# Minibinder variants against the acetolactate synthase small subunit

The target is the small, regulatory subunit of bacterial acetolactate synthase, an enzyme of branched-chain amino acid synthesis.

Target sequence: MADTLGKSELEVIKPQKREIRKGQVRKHIITVKVRNEMGVLARIATLIAGKGYNIEGLSVGETHEKGISRMTIEVIGDDIVIEQVVKQLRRLIDTLKVSDLTDVPHVERELALIKVYTPSSRARDEVLRITEIFRGKVVDVSPDTYTIEVTGDEDKINAMIELLKPFGIKEMARTGKVAMRREMSIKEEENE

Starting binder, 64 residues: MSEKEKFEELVEELIEAYKEKKGIYAEIIEVEDDYVVLRFETGGKMKLNRMMENIVKEIIKYLR

Predicted starting complex, target first:
């Protein structure tokens, strides 16, 4: 996950505990509802980049409301970092709503299209079997390739990619993550 | 030119736009089939998926 990263200065220095604690460096998911005005997406991206935040993923799409887009941003940092990111985003006049979904029940999905070489009937059979296991779909074929559509969380997509690598990936595209709060767990009394 | 090379070239254009218009320096530190990673002089990083091509173009246009 961290790609043995050594990317984060904090990650390099210390060992992790099993439990999640405030101040730990981890991946956060933020959604931003924005007016689709000229340059708003660029201003958001530039603000985040210029402040030295670690952006792991970024996606944007229009919503069912005309002129309104939704952006999903993955930020790596501790809780202080995420609080700062949310504050900076809320200051922009075109941001209508900023939600931190990291510790809130939510759904998240990413779609990938993976074109894989299948030069032999054995390779074709194996790729089909992998596709079925991951509940993906073959969406295009050629004499020596299959193009596979798969949706799911990051771990599922990454696992499928690793299994397909030995066959040779000719081309791949991923959407990045979209996320949305779940409705069915809005009230968690003290837990459980 | 491959799609990977096209996107990398577009990201290089983004880097030049940041340098020229904002004085912000960045460099590509990773190139893969589906993404490019930038590192800014601030220490921050941005992972850009290739399917985000239109977003990258919009950022460049705004910076210009």
């Amino acid at each position: 996950m961290a790609d043995t990263l050594g990317k984060s200065e904090l990650e390099v220095i210390k060992p992790q505990k099993r439990e999640i604690r405030k101040g730990q460096v981890r991946k956060h998911i933020i959604t931003v509802k924005v007016r689709n005005e000229m340059g708003v997406l660029a201003r958001i991206a530039t603000l985040i980049a210029g402040k030295g935040y670690n952006i792991e993923g970024l996606s944007v799409g229009e919503t069912h409301e005309k002129g309104i887009s939704r952006m999903t941003i993955e930020v790596i940092g501790d809780d202080i970092v995420i609080e700062q990111v949310v504050k900076q985003l809320r200051r922009l006049i075109d941001t209508l709503k900023v939600s931190d979904l990291t510790d809130v029940p939510h759904v998240e999905r990413e779609l990938a299209l993976i074109k894989v070489y299948t030069p032999s009937s054995r390779a074709r059979d194996e790729v089909l079997r992998i596709t079925e296991i991951f509940r993906g779909k073959v969406v295009d074929v050629s004499p020596d390739t299959y193009t596979i559509e798969v949706t799911g969380d990051e771990d599922k997509i990454n696992a499928m990619i690793e299994l397909l690598k030995p066959f040779g990936i000719k081309e791949m595209a991923r959407t990045g993550k979209v996320a949305m709060r779940r409705e069915m767990s809005i009230k968690e009394e003290e837990n459980e | 030119m491959s799609e990977k090379e096209k996107f990398e070239e577009l990201v290089e254009e983004l880097i030049e736009a940041y340098k020229e218009k904002k004085g912000i320096y960045a460099e590509i530190i990773e190139v893969e089939d589906d993404y490019v990673v930038l590192r800014f002089e601030t220490g921050g990083k941005m992972k850009l998926n290739r399917m985000m091509e239109n977003i990258v173009k919009e950022i460049i246009k705004y910076l210009r």

The site comprises a target helix from L41 to K51, the strand from N54 to V60, and a neighboring stretch from E171 to G176. The starting binder pairs its third strand with the backbone of target Y53 to I55. Its helices lie against the target helix, and the loop after its third strand reaches the neighboring stretch.

All structures and binding effects described here are computed, not measured. Each variant is built on and compared with the baseline, the best design up to that point.

## 1. Y18W

Replacing Y18 with tryptophan in the binder's first helix raises computed binding. Tyrosine rests against target T46 and hydrogen-bonds to it. Tryptophan keeps both interactions and also reaches target A49, so the larger ring probably helps by covering more nonpolar surface while still offering a hydrogen-bond donor. Y18W enters the baseline.

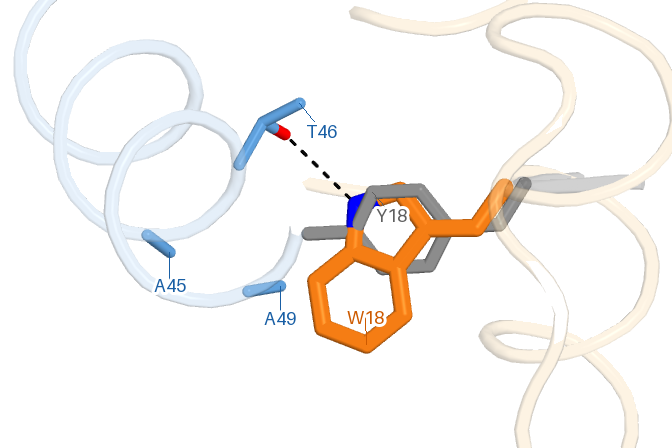
Y18W beside target A45, T46 and A49, with the old side chain gray, the new one orange and target residues blue. The close-ups each come from a single predicted structure, whose polar contacts are dashed; the text goes by what most predictions agree on, which may be fewer bonds.

## 2. F40L, K47Y and N49D

The combination of F40L, K47Y and N49D is strongly disfavored by the calculation. In the baseline, binder F40 covers target A49, binder K47 forms a salt bridge with target E56, and binder N49 grazes target R174. The variant cannot be placed reliably on the target, and the loss cannot be assigned to any one of these strand replacements.

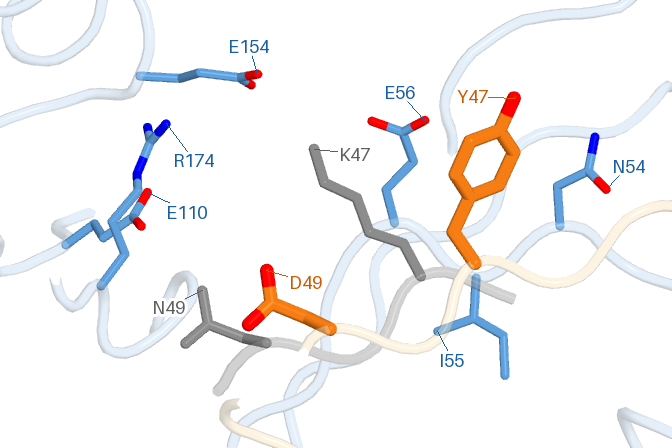
K47Y and N49D near target I55, E56 and R174.

## 3. E58Q

E58Q, in the binder's second helix, leaves computed binding about the same. The glutamate has no consistent partner on the target, and glutamine only brushes target L41. The charge seems to matter little at this peripheral position, and the baseline keeps E58.

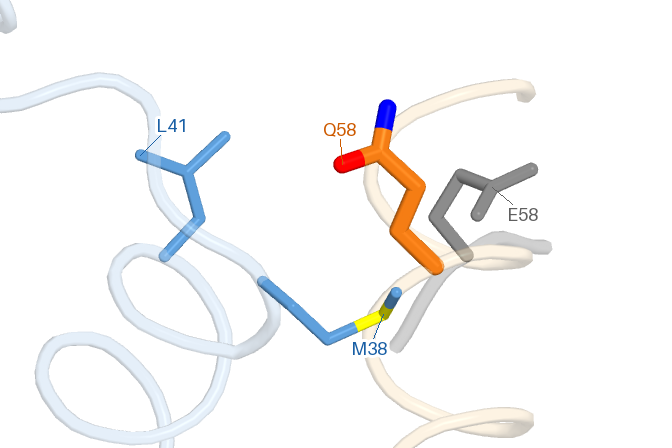
E58Q with target M38 and L41.

## 4. N49D

With N49D alone, in the third strand, the binder is predicted to bind worse. Asparagine makes a glancing contact with target R174. Aspartate might be expected to attract that arginine, but it finds no lasting contact, so it may add the cost of a charge without the benefit of a salt bridge.

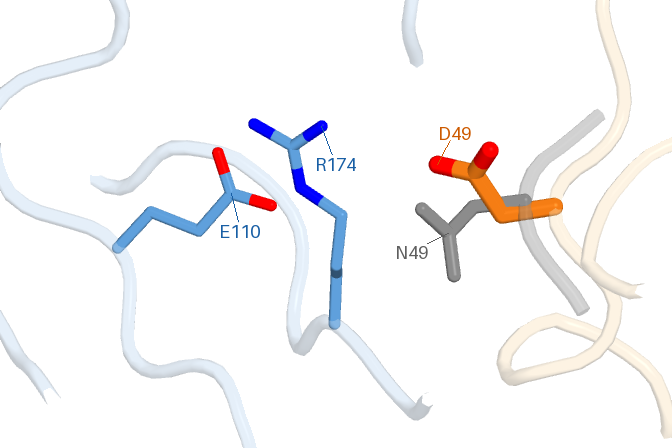
N49D with target E110 and R174.

## 5. K47W

The modelled interface deteriorates sharply with K47W, also in the binder's third strand. Tryptophan retains the backbone pairing with target I55 and still lies against target E56, but it cannot replace lysine's salt bridge to that glutamate. Nearby, binder K45 loses its backbone bond to target Y53, and binder M46 comes away from target I55. The bulky ring appears to loosen the strand pairing as well as remove a complementary charge.

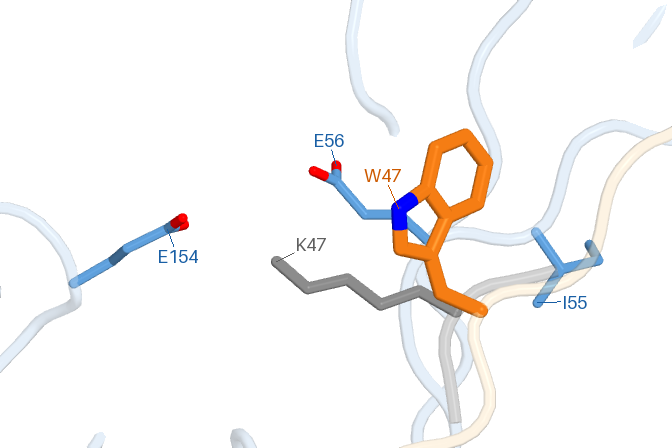
K47W next to target I55, E56 and E154.

## 6. F40W, G44H and M51Y

Computed binding drops steeply when F40W, G44H and M51Y are made together, and no dependable bound arrangement emerges. In the baseline, binder F40 meets target A49, binder G44 skims target G52 to N54, and binder M51 rests on target A173 and R174. Every replacement adds bulk, which makes crowding plausible, although their separate effects are unknown.

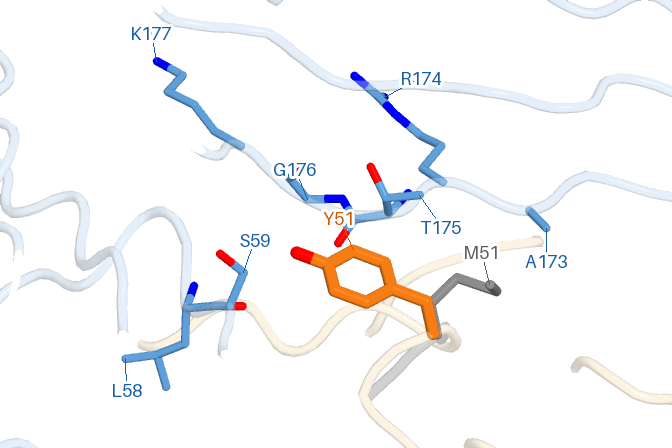
M51Y, with the variant laid onto the baseline pose, near target L58, S59 and A173 to K177.

## 7. F40G

F40G, in the binder's second strand, is disfavored by the calculation. Removing the ring ends this position's contact with target A49, which binder I24 now touches instead. Hydrogen bonds from binder T42 and K45 to the backbone of target G52 and Y53, respectively, also disappear. Phenylalanine may therefore support the adjacent strand pairing in a way that flexible glycine cannot.

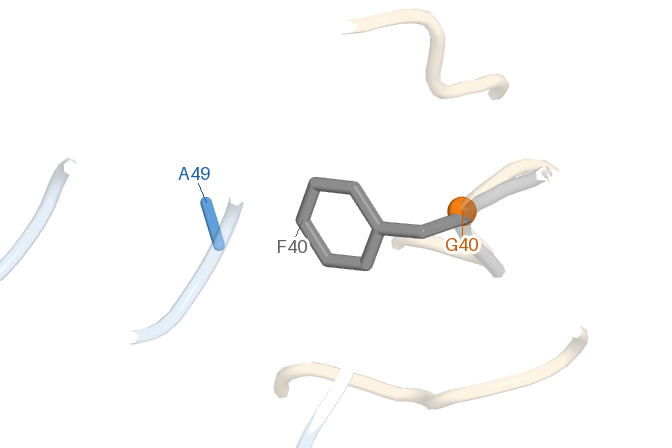
F40G opposite target A49.

## 8. N49R

The modelled interface improves with N49R. Where asparagine only grazes target R174, the binder's new arginine lies against both target R174 and G176. This brings positive charges close together, but arginines can stack through their flat guanidinium groups, and the added contact apparently outweighs the repulsion. N49R joins Y18W in the baseline.

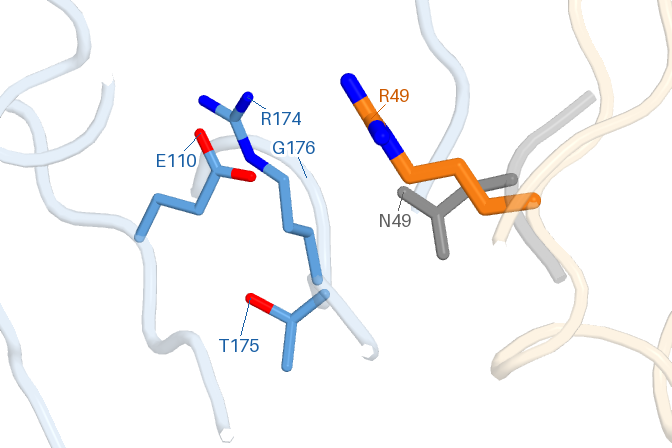
N49R with target E110 and R174 to G176.

## 9. R49T

Changing that arginine to threonine, R49T, sends computed binding far down. Threonine generally suits a strand, but here it holds no contact with target R174 or G176. Binder R50 also loses its salt bridge to target E171, binder D34 leaves target M172, and binder W18 leaves target A45. The long side chain seems to help seat the binder well beyond its own position.

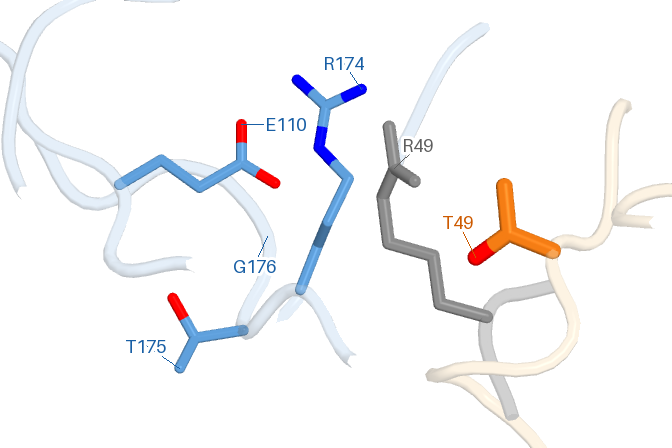
R49T near target E110, R174, T175 and G176.

## 10. F40E

The F40E variant is predicted to bind much worse. Phenylalanine covers the methyl group of target A49, whereas with glutamate the binder has no reliable placement. Burying a carboxylate against a nonpolar patch is a likely cause. Together with F40G, this suggests that the position needs a substantial hydrophobic side chain.

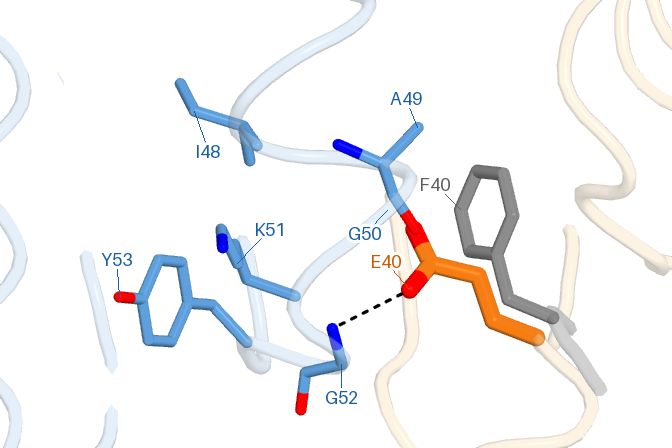
F40E facing target I48 to Y53.

## 11. I55P

Computed binding goes down with I55P, in the binder's second helix. Isoleucine sits against target V60, while proline only skims target L58 and may distort the helix. Binder W18, R50 and M51 lose their respective contacts with target A45, E171 and A173. New salt bridges join binder E32, D34 and R49 to target K165, R174 and E154, respectively, but they apparently do not make up for the altered fit.

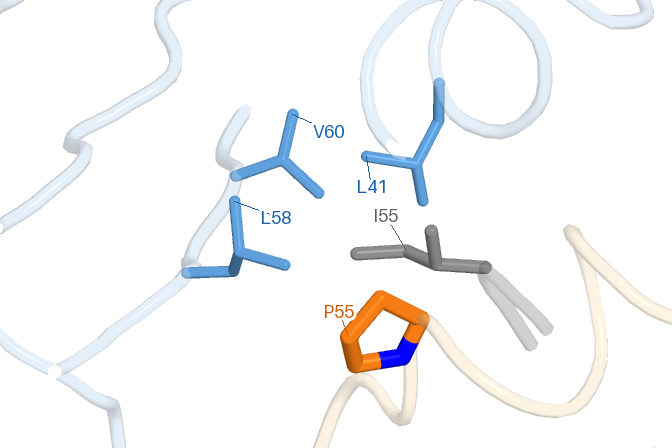
Binder I55P with target L41, L58 and V60.

## 12. I59M

The calculation disfavors I59M, one turn farther along the same helix. Both side chains contact target A42 and A45, yet binder W18 loses touch with target A45, and binder Y62 loses its hydrogen bond to target R43. Compact, branched isoleucine may fit over these alanines with less disturbance to its neighbors than the longer methionine.

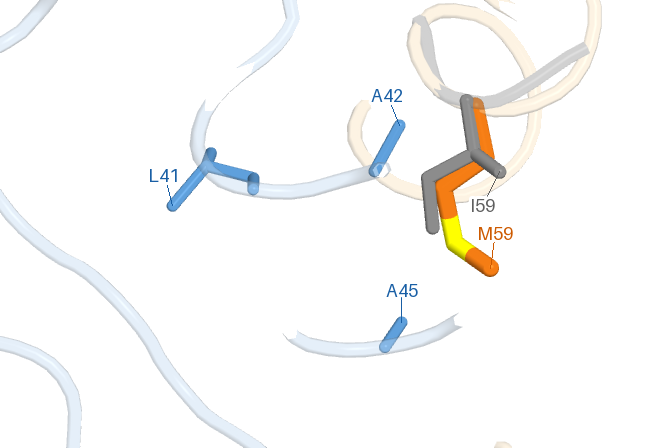
I59M against target L41, A42 and A45.

## 13. M52A

Predicted binding is essentially unchanged by M52A, in the loop before the binder's second helix. Methionine lies against target S59, while alanine makes only faint contact with target L58. Binder I55 picks up contacts with both of those residues, which may offset the missing side chain. The baseline retains M52.

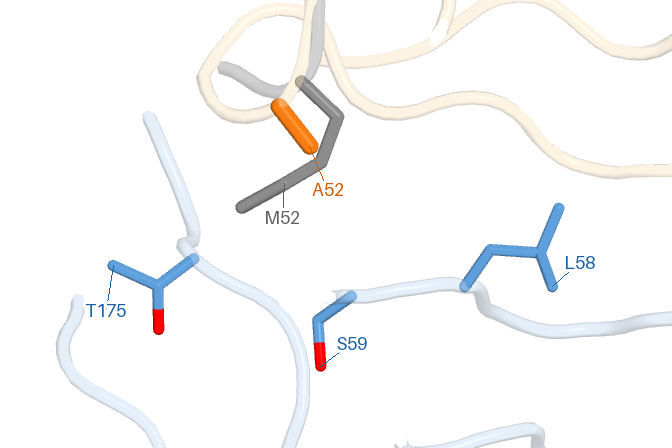
M52A near target L58, S59 and T175.

## 14. G23D, K45R and M52N

A variant carrying G23D, K45R and M52N is predicted to bind better. Binder loop position 23 has no persistent target contact before or after, and binder R45 keeps the lysine's backbone hydrogen bonds to target Y53, N54 and I55.

The visible change centers on binder N52, which stays against target S59 and adds hydrogen bonds to the backbone of target L58 and T175. Binder I55 also gains contact with target L58 and S59. A short amide bridging these target segments is a plausible explanation, but no variant isolates it. All three replacements enter the baseline.

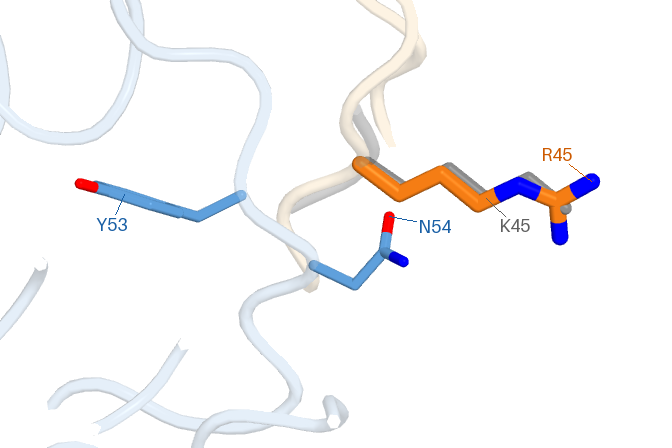
K45R alongside target Y53 and N54.

## 15. I24L, R45G and I59R

Together, I24L, R45G and I59R are heavily disfavored, and the calculation yields no trustworthy complex. In the baseline, binder I24 touches target G50, binder R45 pairs with the target strand, and binder I59 covers target A42 and A45. Glycine could weaken the binder strand, and arginine would bring a large, charged group onto the alanines, but the individual contributions are unresolved.

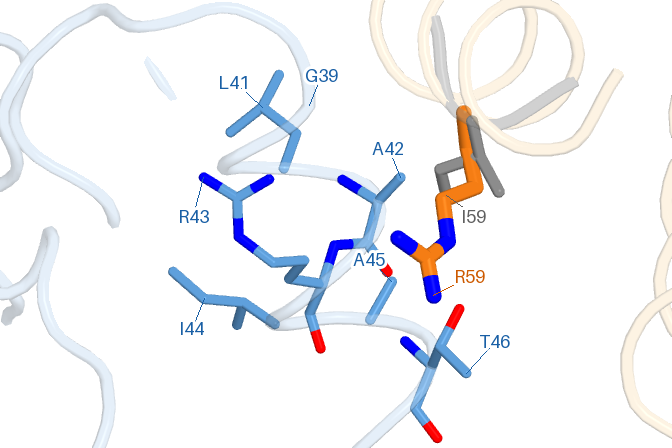
I59R, with the variant laid onto the baseline pose, beside target G39 and L41 to T46.

## 16. E58F

The modelled interface deteriorates with E58F. Glutamate only brushes target L41 in this baseline, whereas phenylalanine settles against it, and binder R49 gains contact with target T175. These added contacts do not explain the decline. E58 stays.

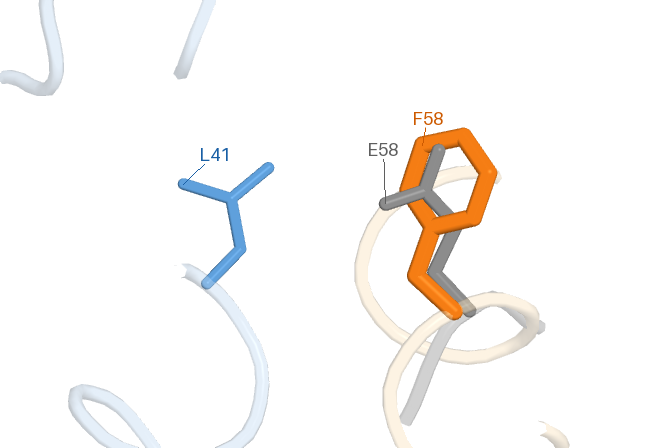
E58F beside target L41.

## 17. T42N, R49N and N52T

Computed binding falls a long way with T42N, R49N and N52T. The hydrogen bond from binder loop position 42 shifts from the backbone of target G52 to that of G50. Binder N49 scarcely reaches target G176, and binder T52 merely grazes target L58, without asparagine's bonds to target L58 and T175. Any or all of these changes could contribute.

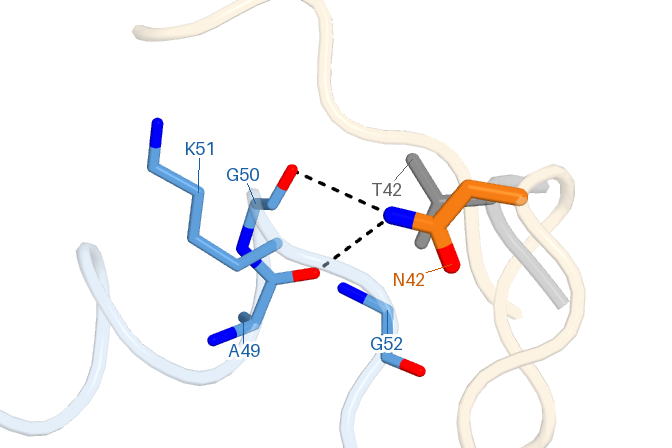
T42N with target A49 to G52.

## 18. R49Y

With R49Y, the binder is predicted to bind far worse. Arginine lies against target G176 and close to R174, while tyrosine manages only a light touch on target E56. Binder D34 and R50 both lose contacts with target M172, and binder W18 parts from target A45. The resemblance to R49T suggests that bulk alone cannot replace arginine's flexible reach or its charge. The baseline keeps R49.

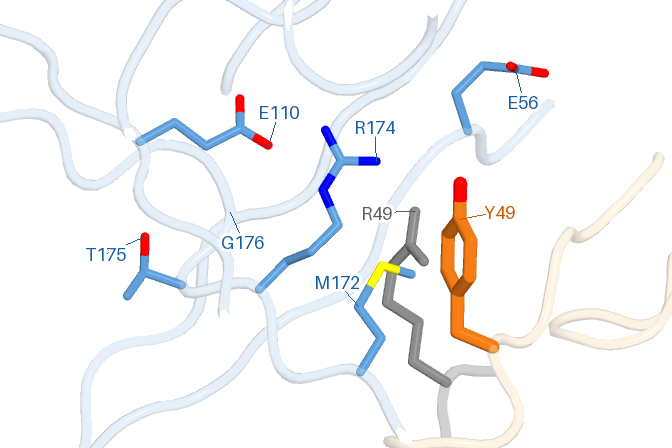
R49Y among target E56, M172, R174 and G176.

## The resulting design and what the site favors

The best design overall is variant 14, which carries Y18W, G23D, K45R, N49R and M52N. It is predicted to bind far better than the starting binder, and its interface is modelled with confidence.

Final sequence: MSEKEKFEELVEELIEAWKEKKDIYAEIIEVEDDYVVLRFETGGRMKLRRMNENIVKEIIKYLR

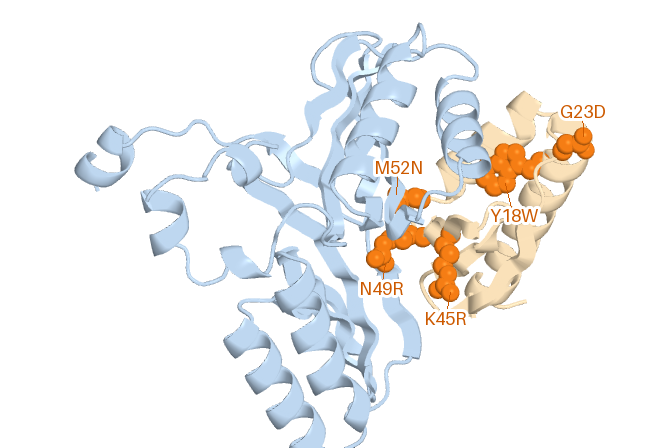
The whole final complex, with the target pale blue, the binder pale orange and side chains that differ from the start as orange spheres.

The predictions favor a binder whose residues 45 to 47 pair with the backbone of target Y53 to I55, with lysine at binder position 47 to meet target E56. Along the target helix they favor well-fitted hydrophobic side chains: binder W18 and F40 over target A49, and binder I59 over target A42 and A45. Binder I55 extends that nonpolar surface to target V60, while binder Y62 adds a hydrogen bond to target R43.

Near target R174 to G176, arginine is preferred among the residues tried at binder position 49, despite the like charge. Asparagine at binder position 52 can link the backbones of target L58 and T175, although its support comes only from combined replacements.

The predictions argue against glycine or glutamate at binder position 40, tryptophan at 47, aspartate, threonine or tyrosine at 49, proline at 55, phenylalanine at 58 and methionine at 59. Several of these disturb contacts well away from the replaced residue, so a new contact is most promising when the strand pairing and helix packing stay intact.